Biochemist: The target is a DUF5643 domain-containing protein from Clostridium.

Target sequence: MLKIDTKEIKLNNSFTLENGEKIILEKYTSNALGQNIFCRVENYNKNESYDIALRGTDDLGNKVGFFMKRSSKDSMVLRYSNIDRNLDENAKELILTPYAVKFPEQGGKLSNDFEQVGEEFKISLE

Starting nanobody, numbered sequentially: QVQLQESGGGLVQPGGSLRLSCAASGTIFGRIETGWYRQAPGKERELVASITSGGIIEYAESVEGRFTISRDNVKNTLYLQMNSLKPEDTAMYYCRDWFSSSWGQGTQVTVSS

Structural biologist: All structures and outcomes here come from a structural model, so they are plausible predictions that no measurement has verified.

Biochemist: What happens when the nanobody carries E33L and S101D?

Structural biologist: The pair is predicted to weaken binding greatly. In CDR1, E33 forms salt bridges with target K69 and R79, which leucine cannot make. In CDR3, S101 rests against target F114, probably a poor neighbor for a negative charge. The mutant has no reliable placement, so these explanations are inferences. The starting design remains the template.

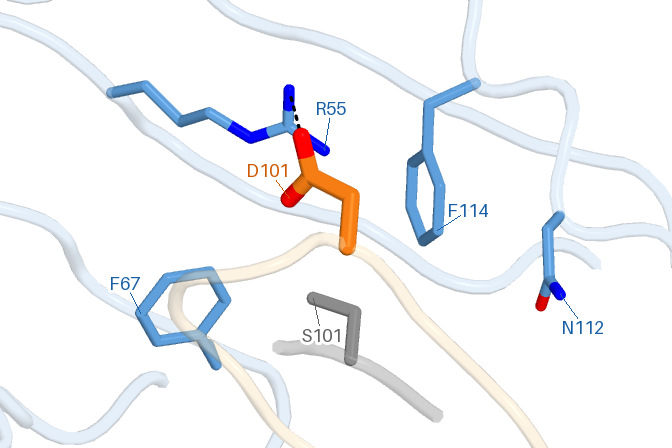
S101D near target R55, F67, N112 and F114, with the old side chain gray, the new one orange and target residues blue. Throughout, dashed lines are the polar contacts of just the one model drawn; only those that persist from model to model count as bonds in the text.

Biochemist: What about R31M with E33D?

Structural biologist: This is computed to be unfavorable. Methionine lacks the charge behind the salt bridge from CDR1 residue R31 to target D84. Aspartate keeps the charge at 33 but is one carbon shorter, and may struggle to reach both target K69 and R79. The new pose is too uncertain to check this, and the template stays.

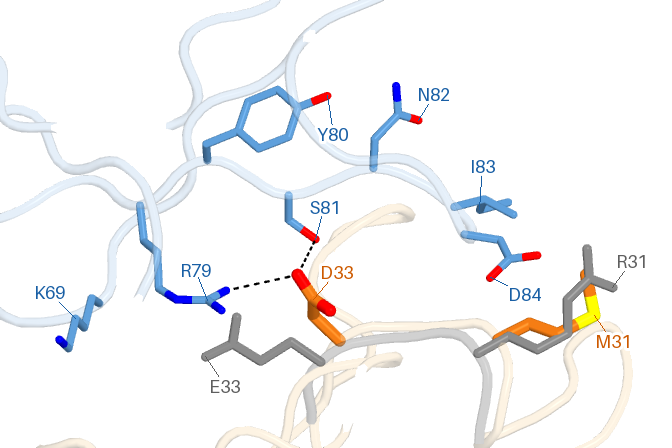
E33D and R31M with target K69, R79, I83 and D84.

Biochemist: How do F99Y, S100T and S101A in CDR3 fare?

Structural biologist: Together they are predicted to strengthen binding. Y99 keeps the old ring's contact with target I83, adds N82, and hydrogen bonds to K63, as its hydroxyl allows. S100 had no lasting partner, whereas the T100 backbone bonds to target R55. Nonpolar A101 touches target F67 as well as F114. Nearby, binder W98 gains a bond to the target's M68 backbone. The credit is shared, and this mutant becomes the template.

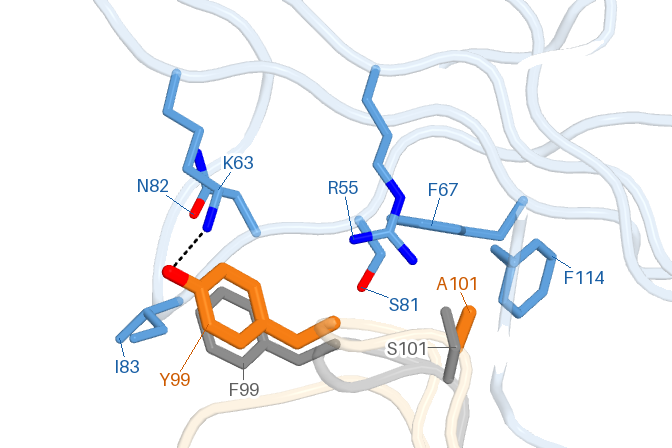
F99Y and S101A among target K63, F67, N82, I83 and F114.

Biochemist: And S50K with S102D?

Structural biologist: They are computed to be strongly unfavorable, and neither is kept. S50 in CDR2 hydrogen bonds to target K69, so a lysine there would probably bring two positive charges together. S102 in CDR3 only grazes target N112. Without a trustworthy pose, repulsion is just one plausible cause.

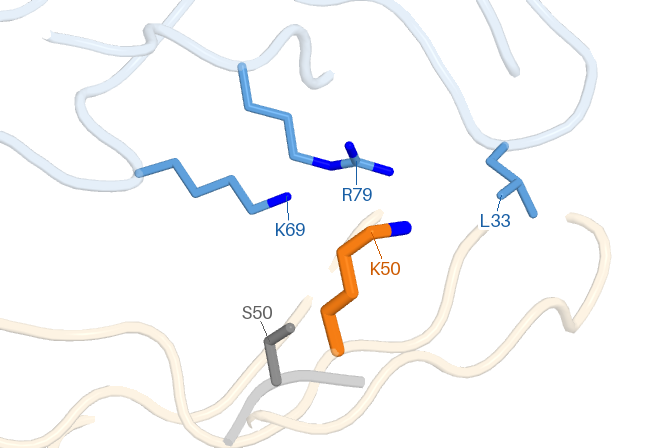
S50K beside target L33, K69 and R79.

Biochemist: What do R31Y and I56L do?

Structural biologist: The model predicts weaker binding, so the template stands. R31 lies against target I83 and D84, holding D84 by a salt bridge and a backbone hydrogen bond, while Y31 makes no stable contact. Binder E33 also loses its bridge to target K69, though Y99 gains bonds to S81 and I83. In CDR2, L56 touches target L33 just as isoleucine does, which makes position 31 the likelier cause.

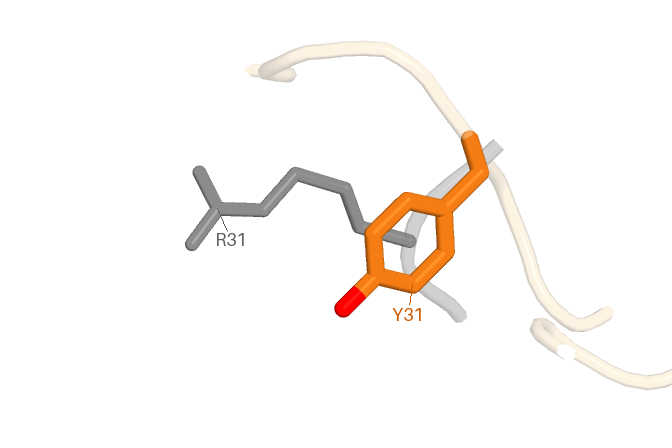
R31Y, with the old binder laid onto the new pose and no target residue close enough to draw.

Biochemist: What about G30S and W98F?

Structural biologist: This combination is computed to be favorable and becomes the template. Position 30 in CDR1 has no consistent target contact either way. W98 lies on target F67 and K69 and bonds to the M68 backbone. The smaller F98 keeps only F67 of these, and its backbone bonds to target S81. A few contacts elsewhere also disappear, so the contacts do not readily explain the gain.

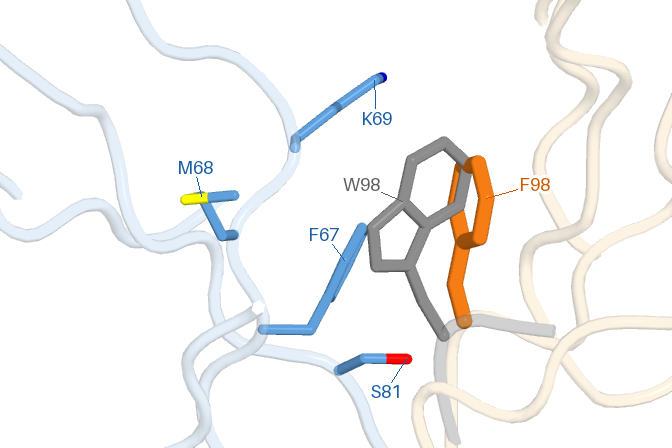
W98F with target F67, M68, K69 and S81.

Biochemist: How does the template respond to T52S, Y99R and A101I?

Structural biologist: Binding is predicted to weaken sharply, and all three are dropped. R99 still touches target I83 and gains a backbone bond to S81, but loses N82 and the bond to K63, a lysine that may repel arginine. I101 reaches target F67 alongside F114, while CDR2 position 52 loses a faint contact with target R79. Binder R31 also loses its packing and backbone bond at target I83 and D84, suggesting a disturbance that spreads to CDR1.

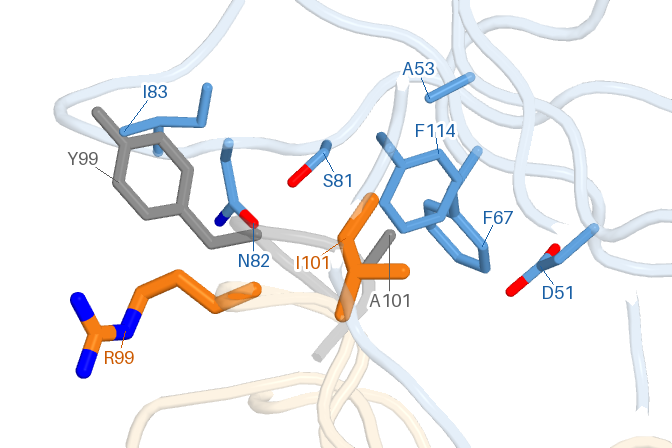
Y99R and A101I near target F67, S81, N82, I83 and F114.

Biochemist: And I28P with F98G?

Structural biologist: These are predicted to strengthen binding, and both enter the template. Neither residue at CDR1 position 28 engages the target steadily. G98 only brushes target F67 and S81, giving up the ring's packing and the backbone bond. Contacts therefore do not account for the result. Proline may stiffen CDR1, or glycine may let CDR3 bend more comfortably.

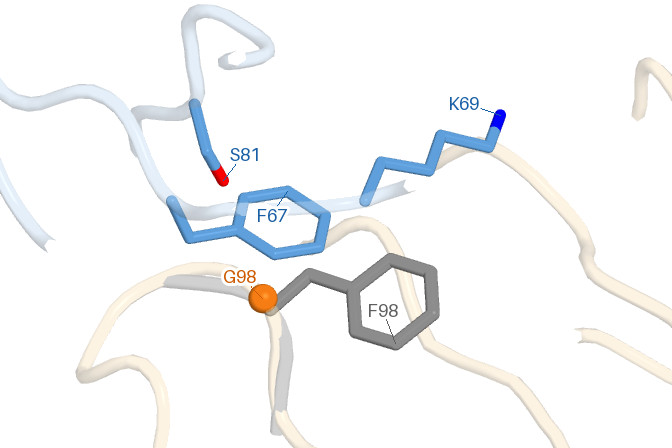
F98G beside target F67, K69 and S81.

Biochemist: What comes of E33D with G98F?

Structural biologist: The computed effect is highly unfavorable, leaving the template unchanged. D33 keeps the salt bridge to target R79 but loses K69, as its shorter reach would suggest. Binder S50 loses K69 too, and framework R45 and Y94 lose target S49 and L110. The restored F98 merely skims target F67, M68, K69 and S81, so it seems to offer little in return.

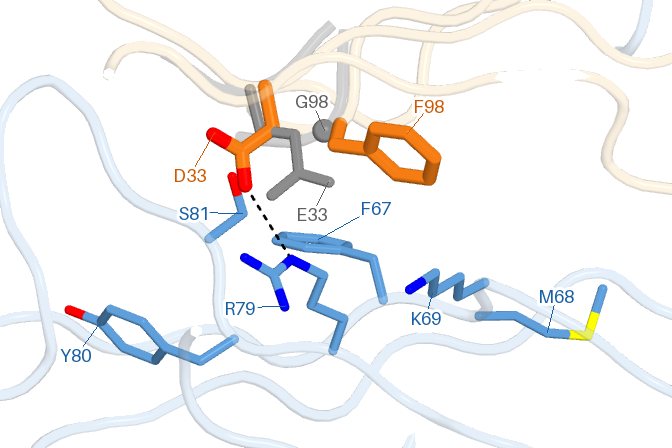
E33D and G98F with target F67, M68, K69, R79 and S81.

Biochemist: What about R31L and I56V?

Structural biologist: They are predicted to weaken binding and are not retained. L31 preserves the packing on target I83 and D84 and the backbone bond, but cannot form the salt bridge. V56 loses only a marginal contact with target L33. That suggests the charge at 31 matters, although the mutations are not separated.

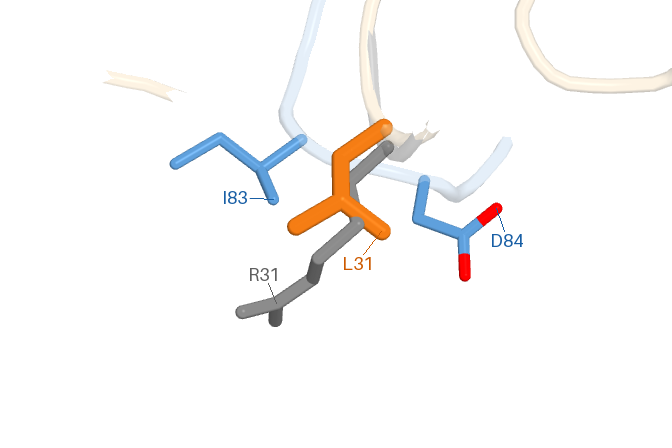
R31L against target I83 and D84.

Biochemist: And R31K with G98R?

Structural biologist: This mutant is computed to be very unfavorable, so the template holds. Lysine keeps the charge that pairs with target D84, but lacks arginine's reach and broad hydrogen-bonding head. R98 puts a long, positive side chain where glycine barely meets target F67 and S81, not far from K69. No dependable pose emerges, so lysine alone cannot be judged.

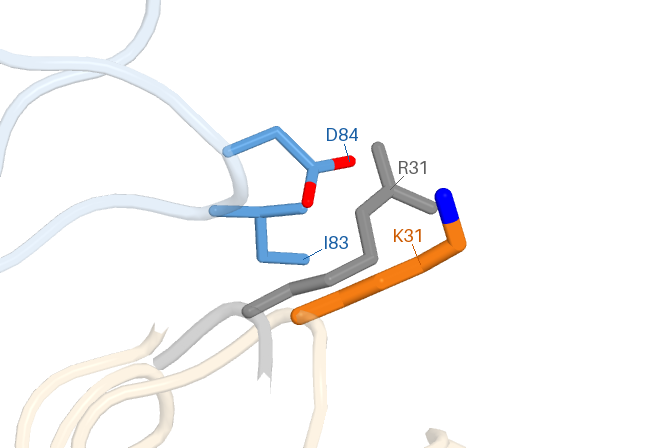
R31K next to target I83 and D84.

Biochemist: How about E33D, R96M and A101W?

Structural biologist: A large weakening of binding is predicted, and none is carried forward. In CDR3, R96 forms a salt bridge with target D51, lies on F67 and bonds to the M68 backbone. Methionine cannot replace those polar links. Meanwhile, D33 shortens the acid serving target K69 and R79, and W101 may crowd F114. The model cannot place this mutant reliably, so any of them could contribute.

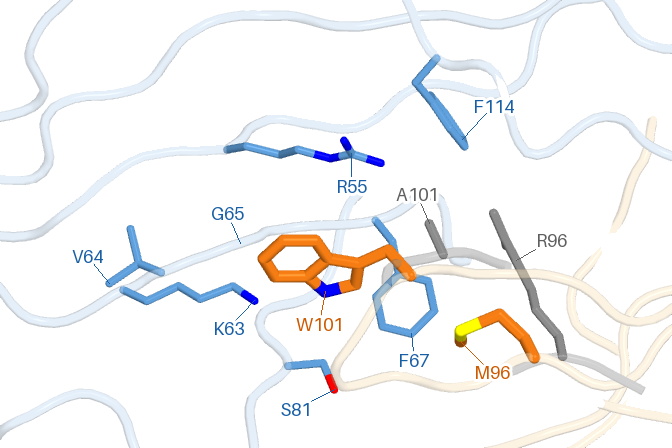
A101W and R96M near target R55, K63, F67 and F114.

Biochemist: What do E58D and A101F give?

Structural biologist: They are computed to be markedly unfavorable, and the template stays. In CDR2, D58 retains glutamate's salt bridges to target K69 and R70. F101 extends beyond target F114 to A53, R55, G65, F66 and F67, yet binder T100 and R45 lose their bonds to target R55 and S49. The ring may wedge the surfaces apart even as it touches more of them.

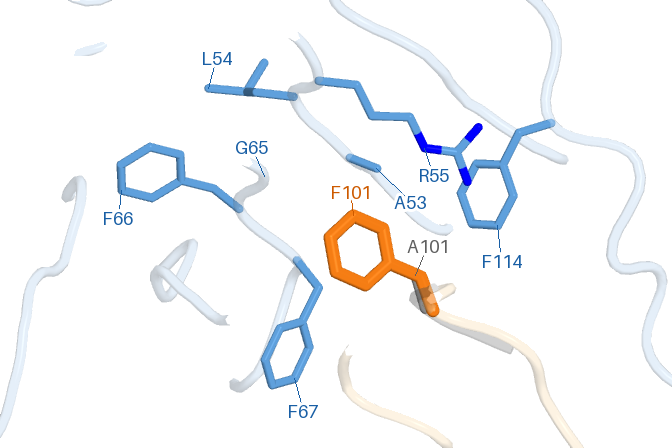
A101F among target A53, R55, G65, F66, F67 and F114.

Biochemist: What about G98Q and Y99F?

Structural biologist: Much weaker binding is predicted, so neither stays. Unlike glycine, Q98 hydrogen bonds to the target's M68 backbone and, through its own backbone, to S81. F99 still rests on target N82 and I83 but, lacking the hydroxyl, loses K63. Binder T100, R45 and Y94 also lose target R55, S49 and L110. The new bonds apparently do not compensate.

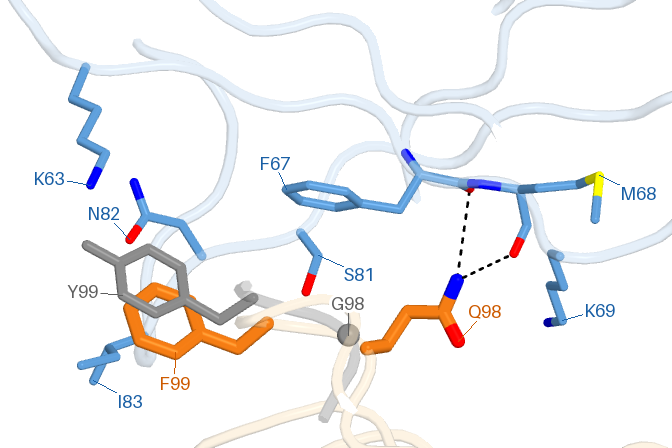
Y99F and G98Q with target K63, M68, S81, N82 and I83.

Biochemist: And S53N with A101I?

Structural biologist: The pair is computed to be strongly unfavorable and is discarded. In CDR2, S53 grazes target D84, and asparagine adds only light touches on N82 and R85. I101 adds target A53 and F67 to F114, but the bonds from binder T100 and R45 to target R55 and S49 vanish again. Bulk at 101 is a plausible cause, though never tested alone.

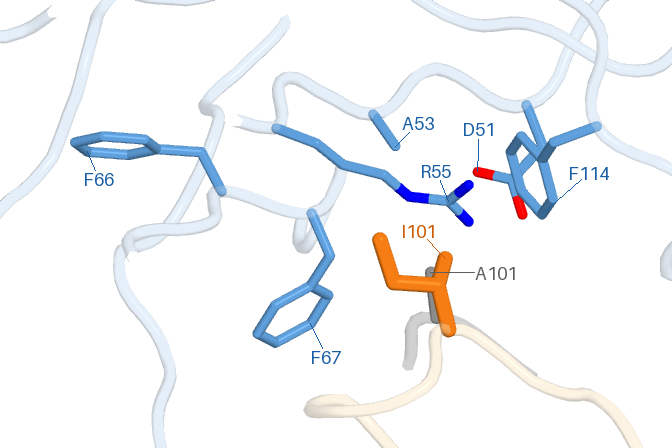
A101I near target A53, R55, F67 and F114.

Biochemist: What happens with I32L, S53G and S102D?

Structural biologist: They are predicted to weaken binding greatly, and the template is kept. I32 in CDR1 sits against target I83, where leucine's different branching may fit less well. S53 and S102 only brush target D84 and N112. With no credible pose the cause stays unclear, though both mutants carrying S102D fare this way.

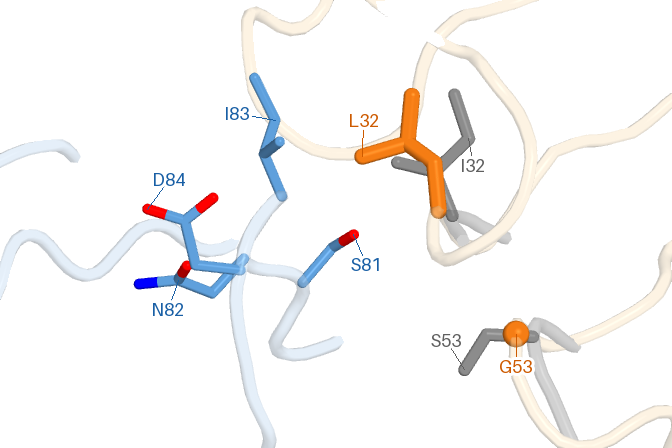
I32L and S53G near target S81, N82, I83 and D84.

Biochemist: Which design comes out best overall?

Structural biologist: The template carrying I28P, G30S, W98G, F99Y, S100T and S101A. It is predicted to bind far more strongly than the start, and its interface is modelled with confidence.

Final sequence: QVQLQESGGGLVQPGGSLRLSCAASGTPFSRIETGWYRQAPGKERELVASITSGGIIEYAESVEGRFTISRDNVKNTLYLQMNSLKPEDTAMYYCRDGYTASWGQGTQVTVSS

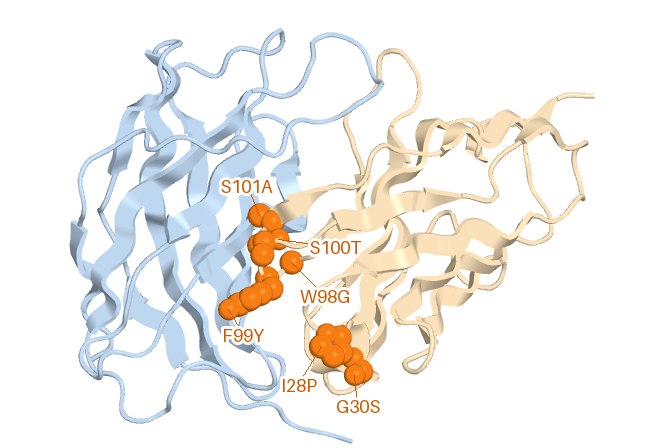
The final complex, with the target pale blue, the binder pale orange and side chains that differ from the start as orange spheres.

Biochemist: So what does this target want from a binder?

Structural biologist: The predictions favor matched charges: binder E33 and E58 facing the basic strand residues K69, R70 and R79, with S50 also bonding to K69, and arginines at 31 and 96 facing target D84 and D51. Binder T27, I32 and Y99 cover the hydrophobic I83 in a target loop, with the tyrosine also bonding to K63. The framework contributes too, with Y37 and L47 on target K69, and R45, Y94 and W103 on the patch formed by target F103 and L110.

In CDR3, the favored pattern is glycine at 98, threonine at 100 and a small, nonpolar alanine at 101 against target F114. The predictions disfavor mutants that shorten or neutralize E33, replace R31 or R96, bring positive charge near target K69, put aspartate at 101 or 102, or add bulk at 101. Since mutations always come in groups, these preferences are inferred from combinations.